Biochemist: Which residue stands out at this site?

Structural biologist: An arginine on a strand of the target, a DUF3828 domain-containing protein from Hyphomicrobiales. It lies beside a largely nonpolar patch. Every structure and binding effect described here is a computed prediction, not a measurement.

Biochemist: The target's sequence is MKYEVLIAAFAMLAPTAAFAGEALDAVKPFYDHIGTELDPTERGRFVDPAKSVLDARDRLVKSGQGDCLDDNMALDNAAYDKAEFDKSLKLAESENGETAVVVAAFMASNEPHRMQWKLKKVDGQWKIADLLSVTNEWALSQYQCE

The starting 78-residue minibinder is QEKVVVSDKTLIKFLEWLIKNAGYKEEDKIGIFLALSMQLEENSIETALKKVFKDADEEKLKEIEKKLIELIEKEEKQ

Folding the sequences together gives this model.
Amino acid sequence: MKYEVLIAAFAMLAPTAAFAGEALDAVKPFYDHIGTELDPTERGRFVDPAKSVLDARDRLVKSGQGDCLDDNMALDNAAYDKAEFDKSLKLAESENGETAVVVAAFMASNEPHRMQWKLKKVDGQWKIADLLSVTNEWALSQYQCE
Amino acid sequence: QEKVVVSDKTLIKFLEWLIKNAGYKEEDKIGIFLALSMQLEENSIETALKKVFKDADEEKLKEIEKKLIELIEKEEKQ
């Protein structure tokens, strides 16, 4: 079978991402360092509604009251093998003025997953407003951390 | 001609069928998943498949379209 199907599709998406700026770059760290979305020192990367959920989670953890979130949300709460994940990861972005969506598709535990990162431009920088699993139909903004 | 909402679970079943029965490779699965999911948001099934599978001839496109429609219909009955 031919690789041209995938090359053509990604070529059309890649030029859009390059000209649309840095929304994809705002998401990439969460895939370079798995678990970054749970690190309280990284809350500057987020805005509401995601930031309010993460701040509430941080308060629960700090007070010893447990943890309301799963520990691998960027990977759809899935166990993963680093080689499988690294080899499979594809990112694409779509920007519309002051909002953007970055889609991450990857393999984890021999299953495909598709995540959607919703971003807003704040003071010239892309911030993450929500994280969703399209595949398993959950959203970070809908977690209850109280 | 008509846009249809296709769940990721249905698309994943379709990807497995493509690999097993339609001659596509496991290494292309995620690229196809991403491209097809994005095209289906903007286009009819027929147009999305033509854009993703540019090197497939007309008979191949009809075969894979028929399978995707079959999987969509099975999910709707559940």
């Amino acid at each position: 079978m031919k690789y041209e199907v995938l090359i053509a599709a990604f070529a059309m998406l890649a030029p859009t991402a390059a000209f649309a700026g840095e929304a994809l770059d705002a998401v990439k760290p969460f895939y370079d360092h798995i678990g970054t979305e749970l690190d309280p020192t990284e809350r500057g990367r987020f805005v509401d509604p995601a930031k309010s959920v993460l701040d509430a989670r941080d308060r629960l953890v700090k007070s010893g009251q447990g943890d309301c979130l799963d520990d691998n949300m960027a990977l759809d709460n899935a166990a993963y093998d680093k080689a499988e994940f690294d080899k499979s990861l594809k990112l694409a972005e779509s920007e519309n003025g002051e909002t953007a969506v970055v889609v991450a598709a990857f393999m984890a535990s021999n299953e495909p997953h598709r995540m959607q990162w919703k971003l807003k431009k704040v003071d010239g920088q892309w911030k993450i407003a929500d994280l969703l699993s399209v595949t398993n139909e959950w959203a970070l903004s809908q977690y209850q951390c109280e | 001609q008509e846009k249809v909402v296709v769940s990721d679970k249905t698309l994943i079943k379709f990807l497995e069928w493509l690999i097993k029965n339609a001659g596509y490779k496991e290494e292309d699965k995620i690229g196809i998943f991403l491209a097809l999911s994005m095209q289906l948001e903007e286009n009819s099934i027929e147009t999305a498949l033509k854009k993703v599978f540019k090197d497939a001839d007309e008979e191949k496109l009809k075969e894979i379209e028929k399978k995707l429609i079959e999987l969509i219909e099975k999910e709707e009955k559940q």

How do they meet?

Structural biologist: The binder's first helix brings Asp8 to that arginine, Arg114, and Ile12 to the target's Pro112. Its second helix lays Ile30, Phe33, Leu34 and Met38 across the target's strands, while its Ser37 and Glu41 also reach Arg114. Each mutant is compared with its parent, the best design up to then.

Biochemist: What does Asp8 to Asn do in the first helix?

Structural biologist: Predicted binding is far weaker. Asp8 forms a salt bridge with Arg114, hydrogen-bonds to the target's Thr135 and its backbone, and touches Val134. Asparagine has a similar shape but no charge, which may be why the mutant cannot be placed reliably.

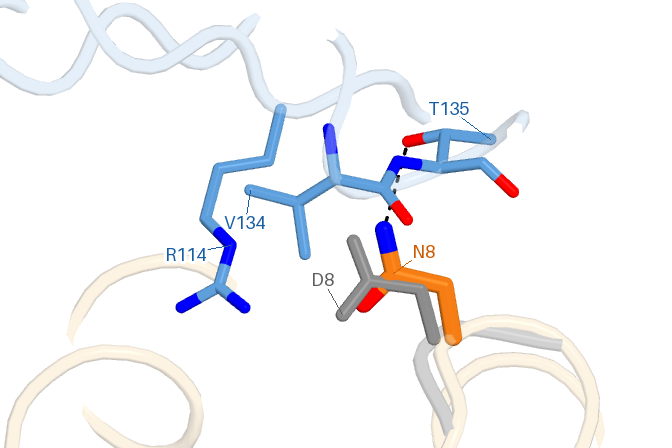
Binder Asp8 to Asn near target Arg114, Val134 and Thr135, with the old side chain gray, the new one orange and target residues blue. In every panel, a dashed line is a polar contact in that particular model; the text goes by what most predictions agree on, which may be fewer bonds.

Biochemist: And Tyr24 to Val in a loop, with Met38 to Val in the second helix?

Structural biologist: Computed binding goes down sharply, and the complex becomes uncertain. Tyr24 has no lasting target contact, while Met38 rests on the target's Ala92. Short, branched valine might fit that helix poorly, but either mutation could be responsible.

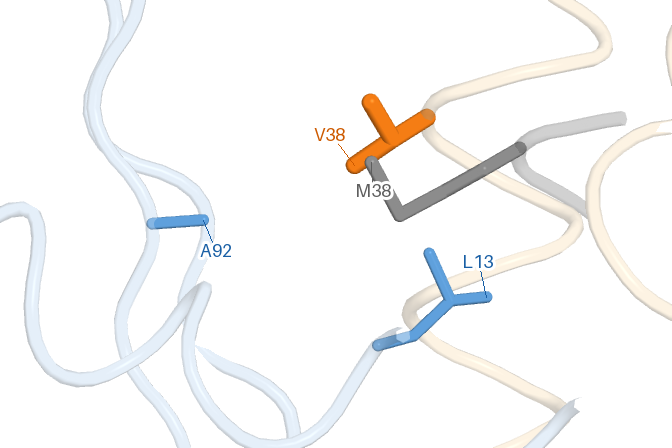
Binder Met38 to Val near target Leu13 and Ala92.

Biochemist: What about Gly31 to Pro, in the second helix?

Structural biologist: The calculation strongly disfavors it and finds no dependable binding position. Gly31 only grazes the target's Lys90, so proline probably distorts the helix carrying the neighboring contacts.

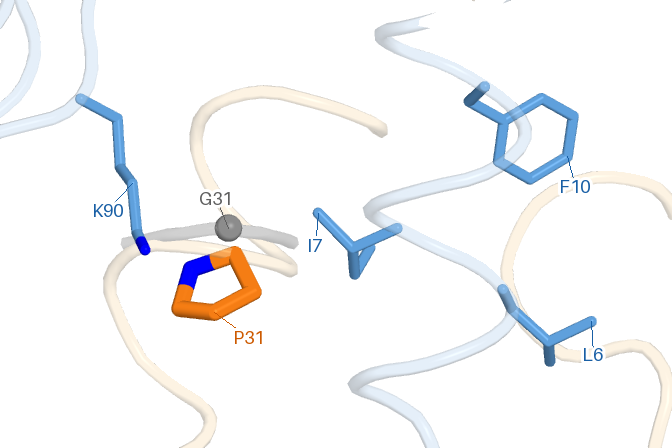
Binder Gly31 to Pro near target Leu6, Ile7, Phe10 and Lys90.

Biochemist: How does Tyr24 to Asn fare?

Structural biologist: It ranks much lower. The binder sits differently, although neither residue keeps hold of the target. The tyrosine may support the binder's own fold.

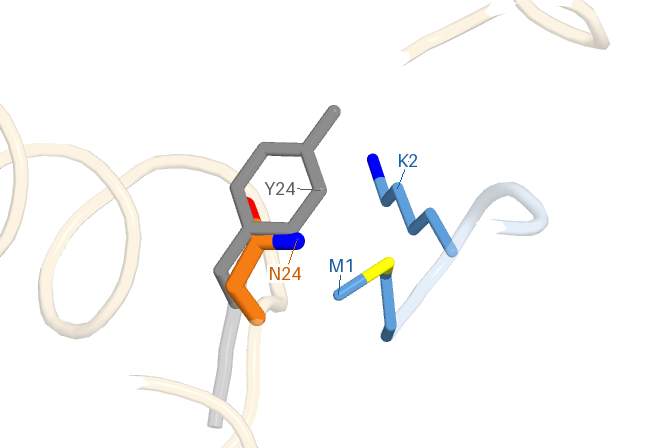
Binder Tyr24 to Asn near target Met1 and Lys2.

Biochemist: Take Asp28 to Glu in the second helix, with Phe53 to Ser in a loop.

Structural biologist: That mutant is a far poorer predicted binder, with no trustworthy placement. Neither original residue consistently touches the target, so the contacts offer no explanation.

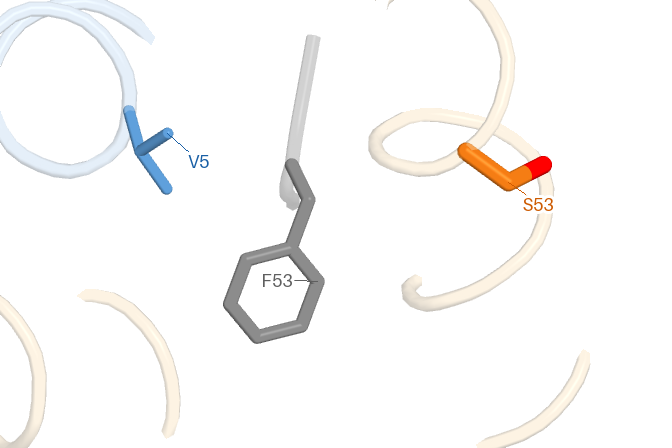
Binder Phe53 to Ser near target Val5, with the mutant overlaid on the parent's pose.

Biochemist: And Asp28 to Glu alone?

Structural biologist: Again predicted binding is much weaker and the placement uncertain. This mutation suffices for a large loss, leaving the effect of Phe53 to Ser unknown. The charge is unchanged, so perhaps aspartate's shorter length suits the local structure.

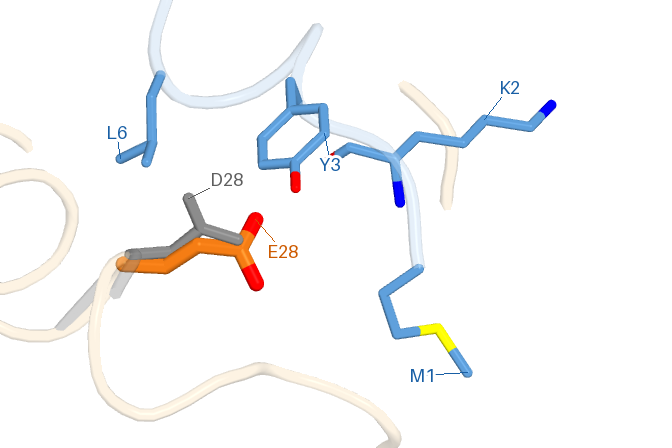
Binder Asp28 to Glu near target Met1, Lys2, Tyr3 and Leu6, with the mutant overlaid on the parent's pose.

Biochemist: What happens with Leu34 to Phe, in the second helix?

Structural biologist: Computed binding goes up, and this becomes the parent. Leucine lies against the target's Lys90, Ala92 and Val103. Phenylalanine gives up Val103 but adds Leu91 and Ala105, and its broad ring plausibly covers the surface over those small alanines better. The binder also resettles, bringing its Lys29 against the target's Met107 and Pro112.

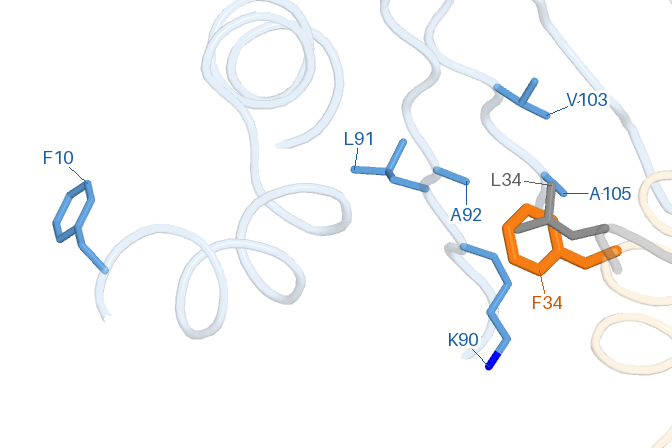
Binder Leu34 to Phe near target Phe10, Lys90, Leu91, Ala92, Val103 and Ala105.

Biochemist: Along that helix, what about Ser37 to Gly with Met38 to Leu?

Structural biologist: The pair is favored by the calculation, and both carry forward with Phe34. Ser37 leans on Arg114, which glycine merely brushes, and residue 38 trades the target's Ala92 for Val103. The binder's Asp8 now also nestles against Arg114, while its Phe33 gains Ala105 and a backbone hydrogen bond with Arg114. Glu41 loses its salt bridge. Removing the serine side chain may allow a closer fit, but neither mutation can be credited separately.

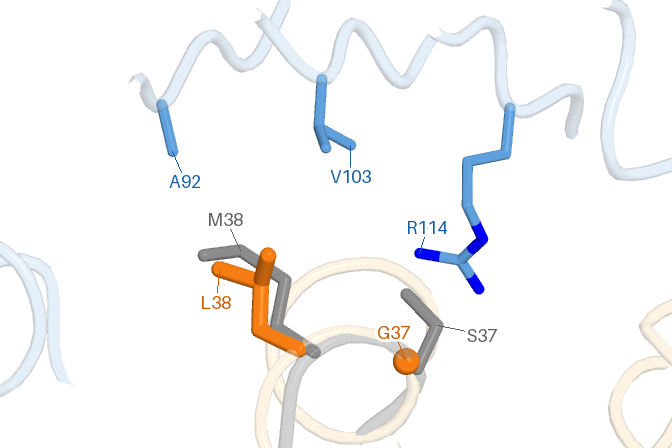
Binder Ser37 to Gly and Met38 to Leu near target Ala92, Val103 and Arg114, with the parent overlaid on the new pose.

Biochemist: And Gly23 to Ala in a loop, with Glu27 to Lys in the second helix?

Structural biologist: This ranks lower than the new parent. Neither position steadily engages the target, before or after, so the effect seems indirect. The binder's Glu41 regains its salt bridge and hydrogen-bonds to the target's Gln116, and Phe34 reaches Val103. However, Asp8 and Phe33 lose the contacts they just gained.

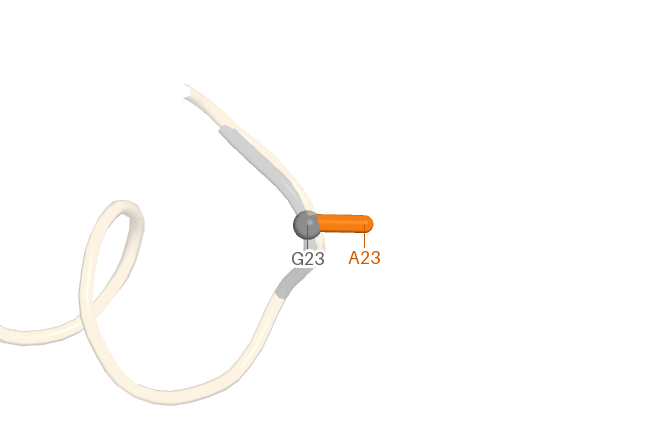
Binder Gly23 to Ala, with the parent overlaid on the new pose and no target residue near enough to draw.

Biochemist: What does Lys29 to Glu do in the second helix?

Structural biologist: It makes a much poorer predicted binder. Lysine lies along the target's Met107 and Pro112, whereas glutamate holds on to nothing there. The binder moves, with Phe34 picking up Val103. Lysine's longer hydrocarbon stretch probably suits those nonpolar partners, though the charge reversal could also matter.

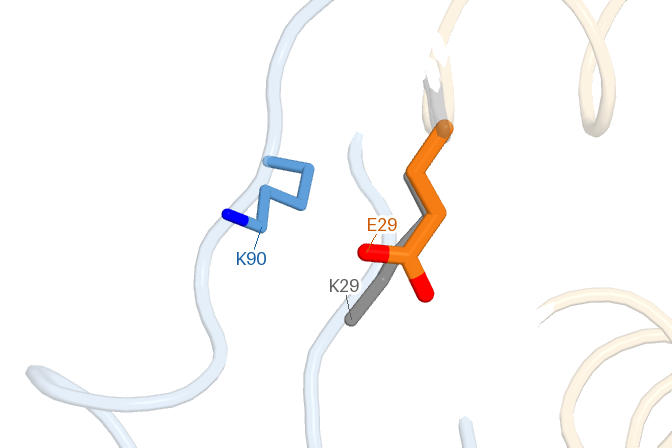
Binder Lys29 to Glu near target Lys90, with the parent overlaid on the new pose.

Biochemist: What about Phe34 to Ile?

Structural biologist: Computed binding falls steeply. Isoleucine keeps the target's Lys90 and Ala105 and adds Val103, but loses Leu91 and Ala92. As the binder repositions, its Ile30 reaches Pro112, Lys29 leaves Met107 and Pro112, and Asp8 fits less snugly against Arg114. Being hydrophobic is apparently not enough at this position.

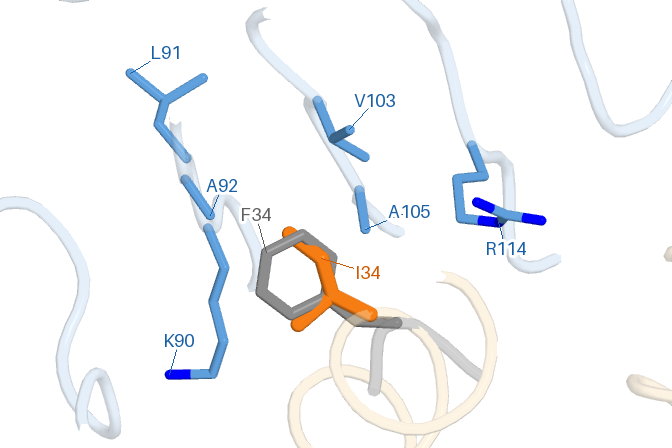
Binder Phe34 to Ile near target Lys90, Leu91, Ala92, Val103, Ala105 and Arg114.

Biochemist: And the loop mutations Lys54 to Ala and Asp55 to Glu, together?

Structural biologist: They are heavily disfavored by the calculation. Neither old nor new residues maintain target contacts, yet the binder is displaced, loosening Asp8 against Arg114 and taking Ile30 off the target's Lys90. The contacts don't reveal why.

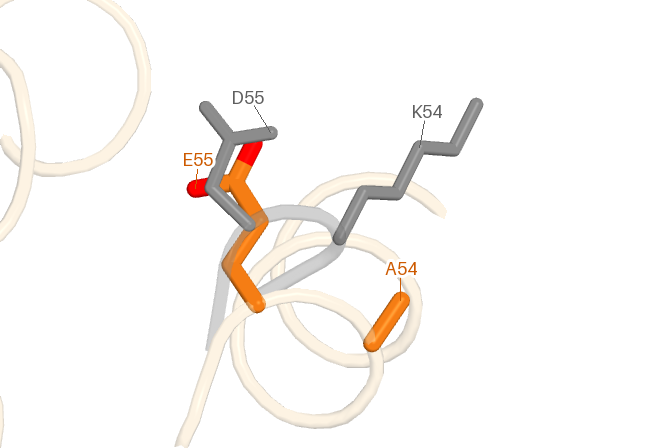
Binder Lys54 to Ala and Asp55 to Glu, with the parent overlaid on the new pose and no target residue near enough to draw.

Biochemist: How does Asp8 to Gln compare?

Structural biologist: It ranks far lower. Glutamine still touches the target's Val134 and Thr135 in an altered arrangement, but the Arg114 salt bridge and Thr135 hydrogen bonds vanish. With the asparagine result, this suggests a neutral amide cannot replace the carboxylate.

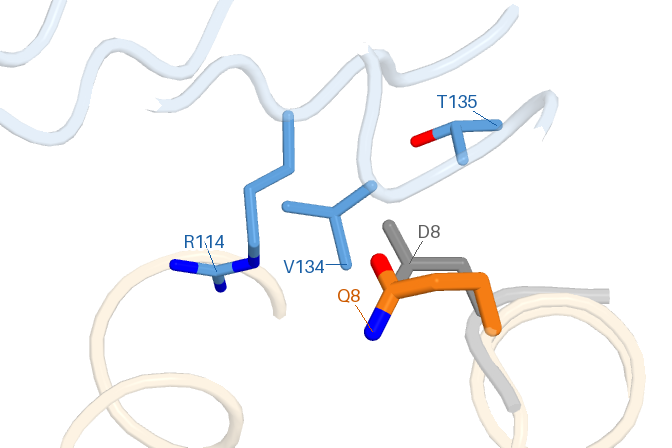
Binder Asp8 to Gln near target Arg114, Val134 and Thr135.

Biochemist: And Phe34 to Ala?

Structural biologist: Predicted binding is much weaker. Alanine only skims the target's Lys90, Ala92, Val103 and Ala105. The binder slides, putting Leu38 against the target's Glu93, Ser94 and Val101, while Lys29 loses its partners and Asp8 loosens against Arg114. A methyl group seems too small to replace the ring.

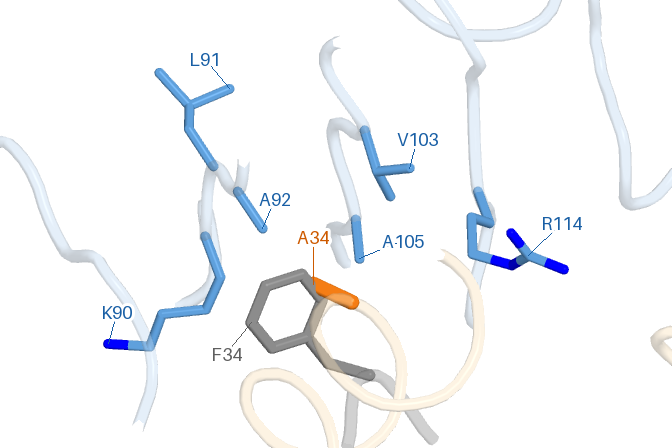
Binder Phe34 to Ala near target Lys90, Leu91, Ala92, Val103, Ala105 and Arg114.

Biochemist: What about Leu11 to Gln in the first helix, with Ile30 to Lys in the second?

Structural biologist: Computed binding drops greatly, and no convincing complex emerges. Leu11 hardly reaches Arg114, but Ile30 sits among the target's Ser88, Lys90, Ala105, Phe106 and Met107. Burying a positive charge beside Lys90 could be costly, although the glutamine may contribute too.

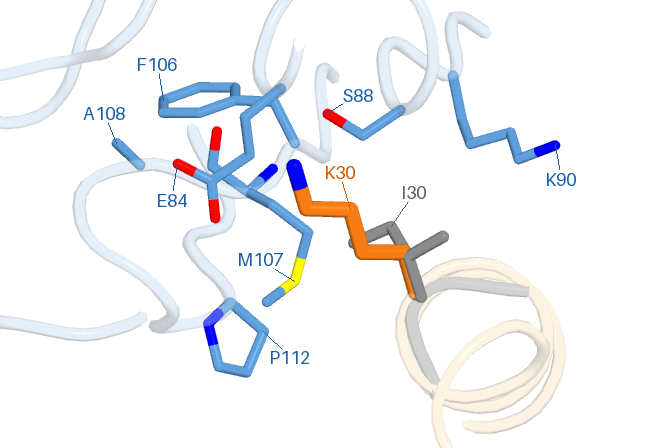
Binder Ile30 to Lys near target Glu84, Ser88, Lys90, Phe106, Met107, Ala108 and Pro112, with the mutant overlaid on the parent's pose.

Biochemist: And Asp55 to Arg, in its loop?

Structural biologist: It is a poorer predicted binder. Neither side chain settles on the target, so the cause is unclear. The binder's Glu41 recovers its salt bridge and Phe34 gains Val103, but Asp8 loosens against Arg114, Lys29 loses Met107 and Phe33 loses Ala105.

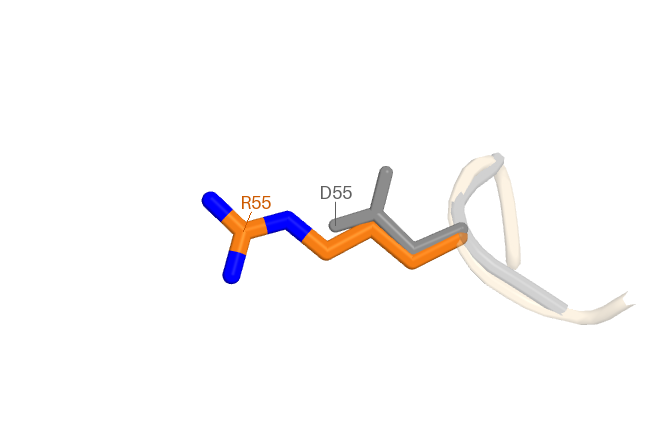
Binder Asp55 to Arg, with the parent overlaid on the new pose and no target residue near enough to draw.

Biochemist: Which design comes out best overall?

Structural biologist: The one combining Leu34 to Phe, Ser37 to Gly and Met38 to Leu. Its predicted binding is far stronger than the starting design's, and its interface is modelled with confidence.

Its sequence is QEKVVVSDKTLIKFLEWLIKNAGYKEEDKIGIFFALGLQLEENSIETALKKVFKDADEEKLKEIEKKLIELIEKEEKQ

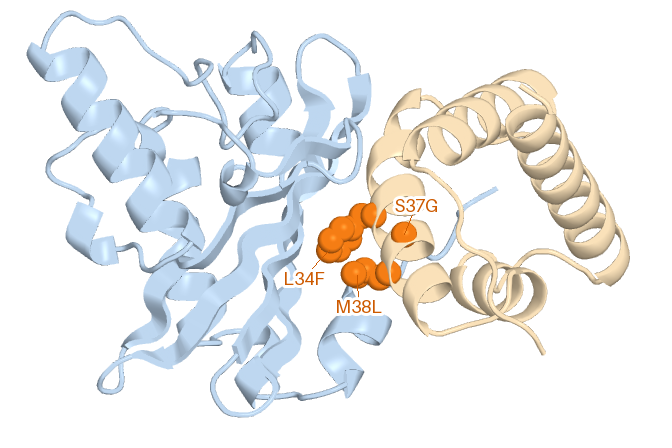
The whole final complex, with the target pale blue, the binder pale orange and side chains that differ from the start as orange spheres.

Biochemist: So what does this target want from a binder?

Structural biologist: The predictions favor aspartate at binder position 8, pairing with the target's Arg114 and Thr135, and an aromatic ring at 34 spanning Lys90 to Ala92 and Ala105. The binder's Ile12, Ile30 and Phe33 supply further nonpolar contact, and Lys29 lays its long side chain on Met107 and Pro112. Gly37 and Leu38 are favored as a pair, while the Glu41 salt bridge appears dispensable.

The predictions argue against neutral amides at 8, smaller side chains at 34, glutamate at 29, proline at 31 and possibly lysine at 30. They also favor keeping the binder's Tyr24, Asp28 and Asp55, where mutation lowers computed binding even though these residues have no stable contact with the target.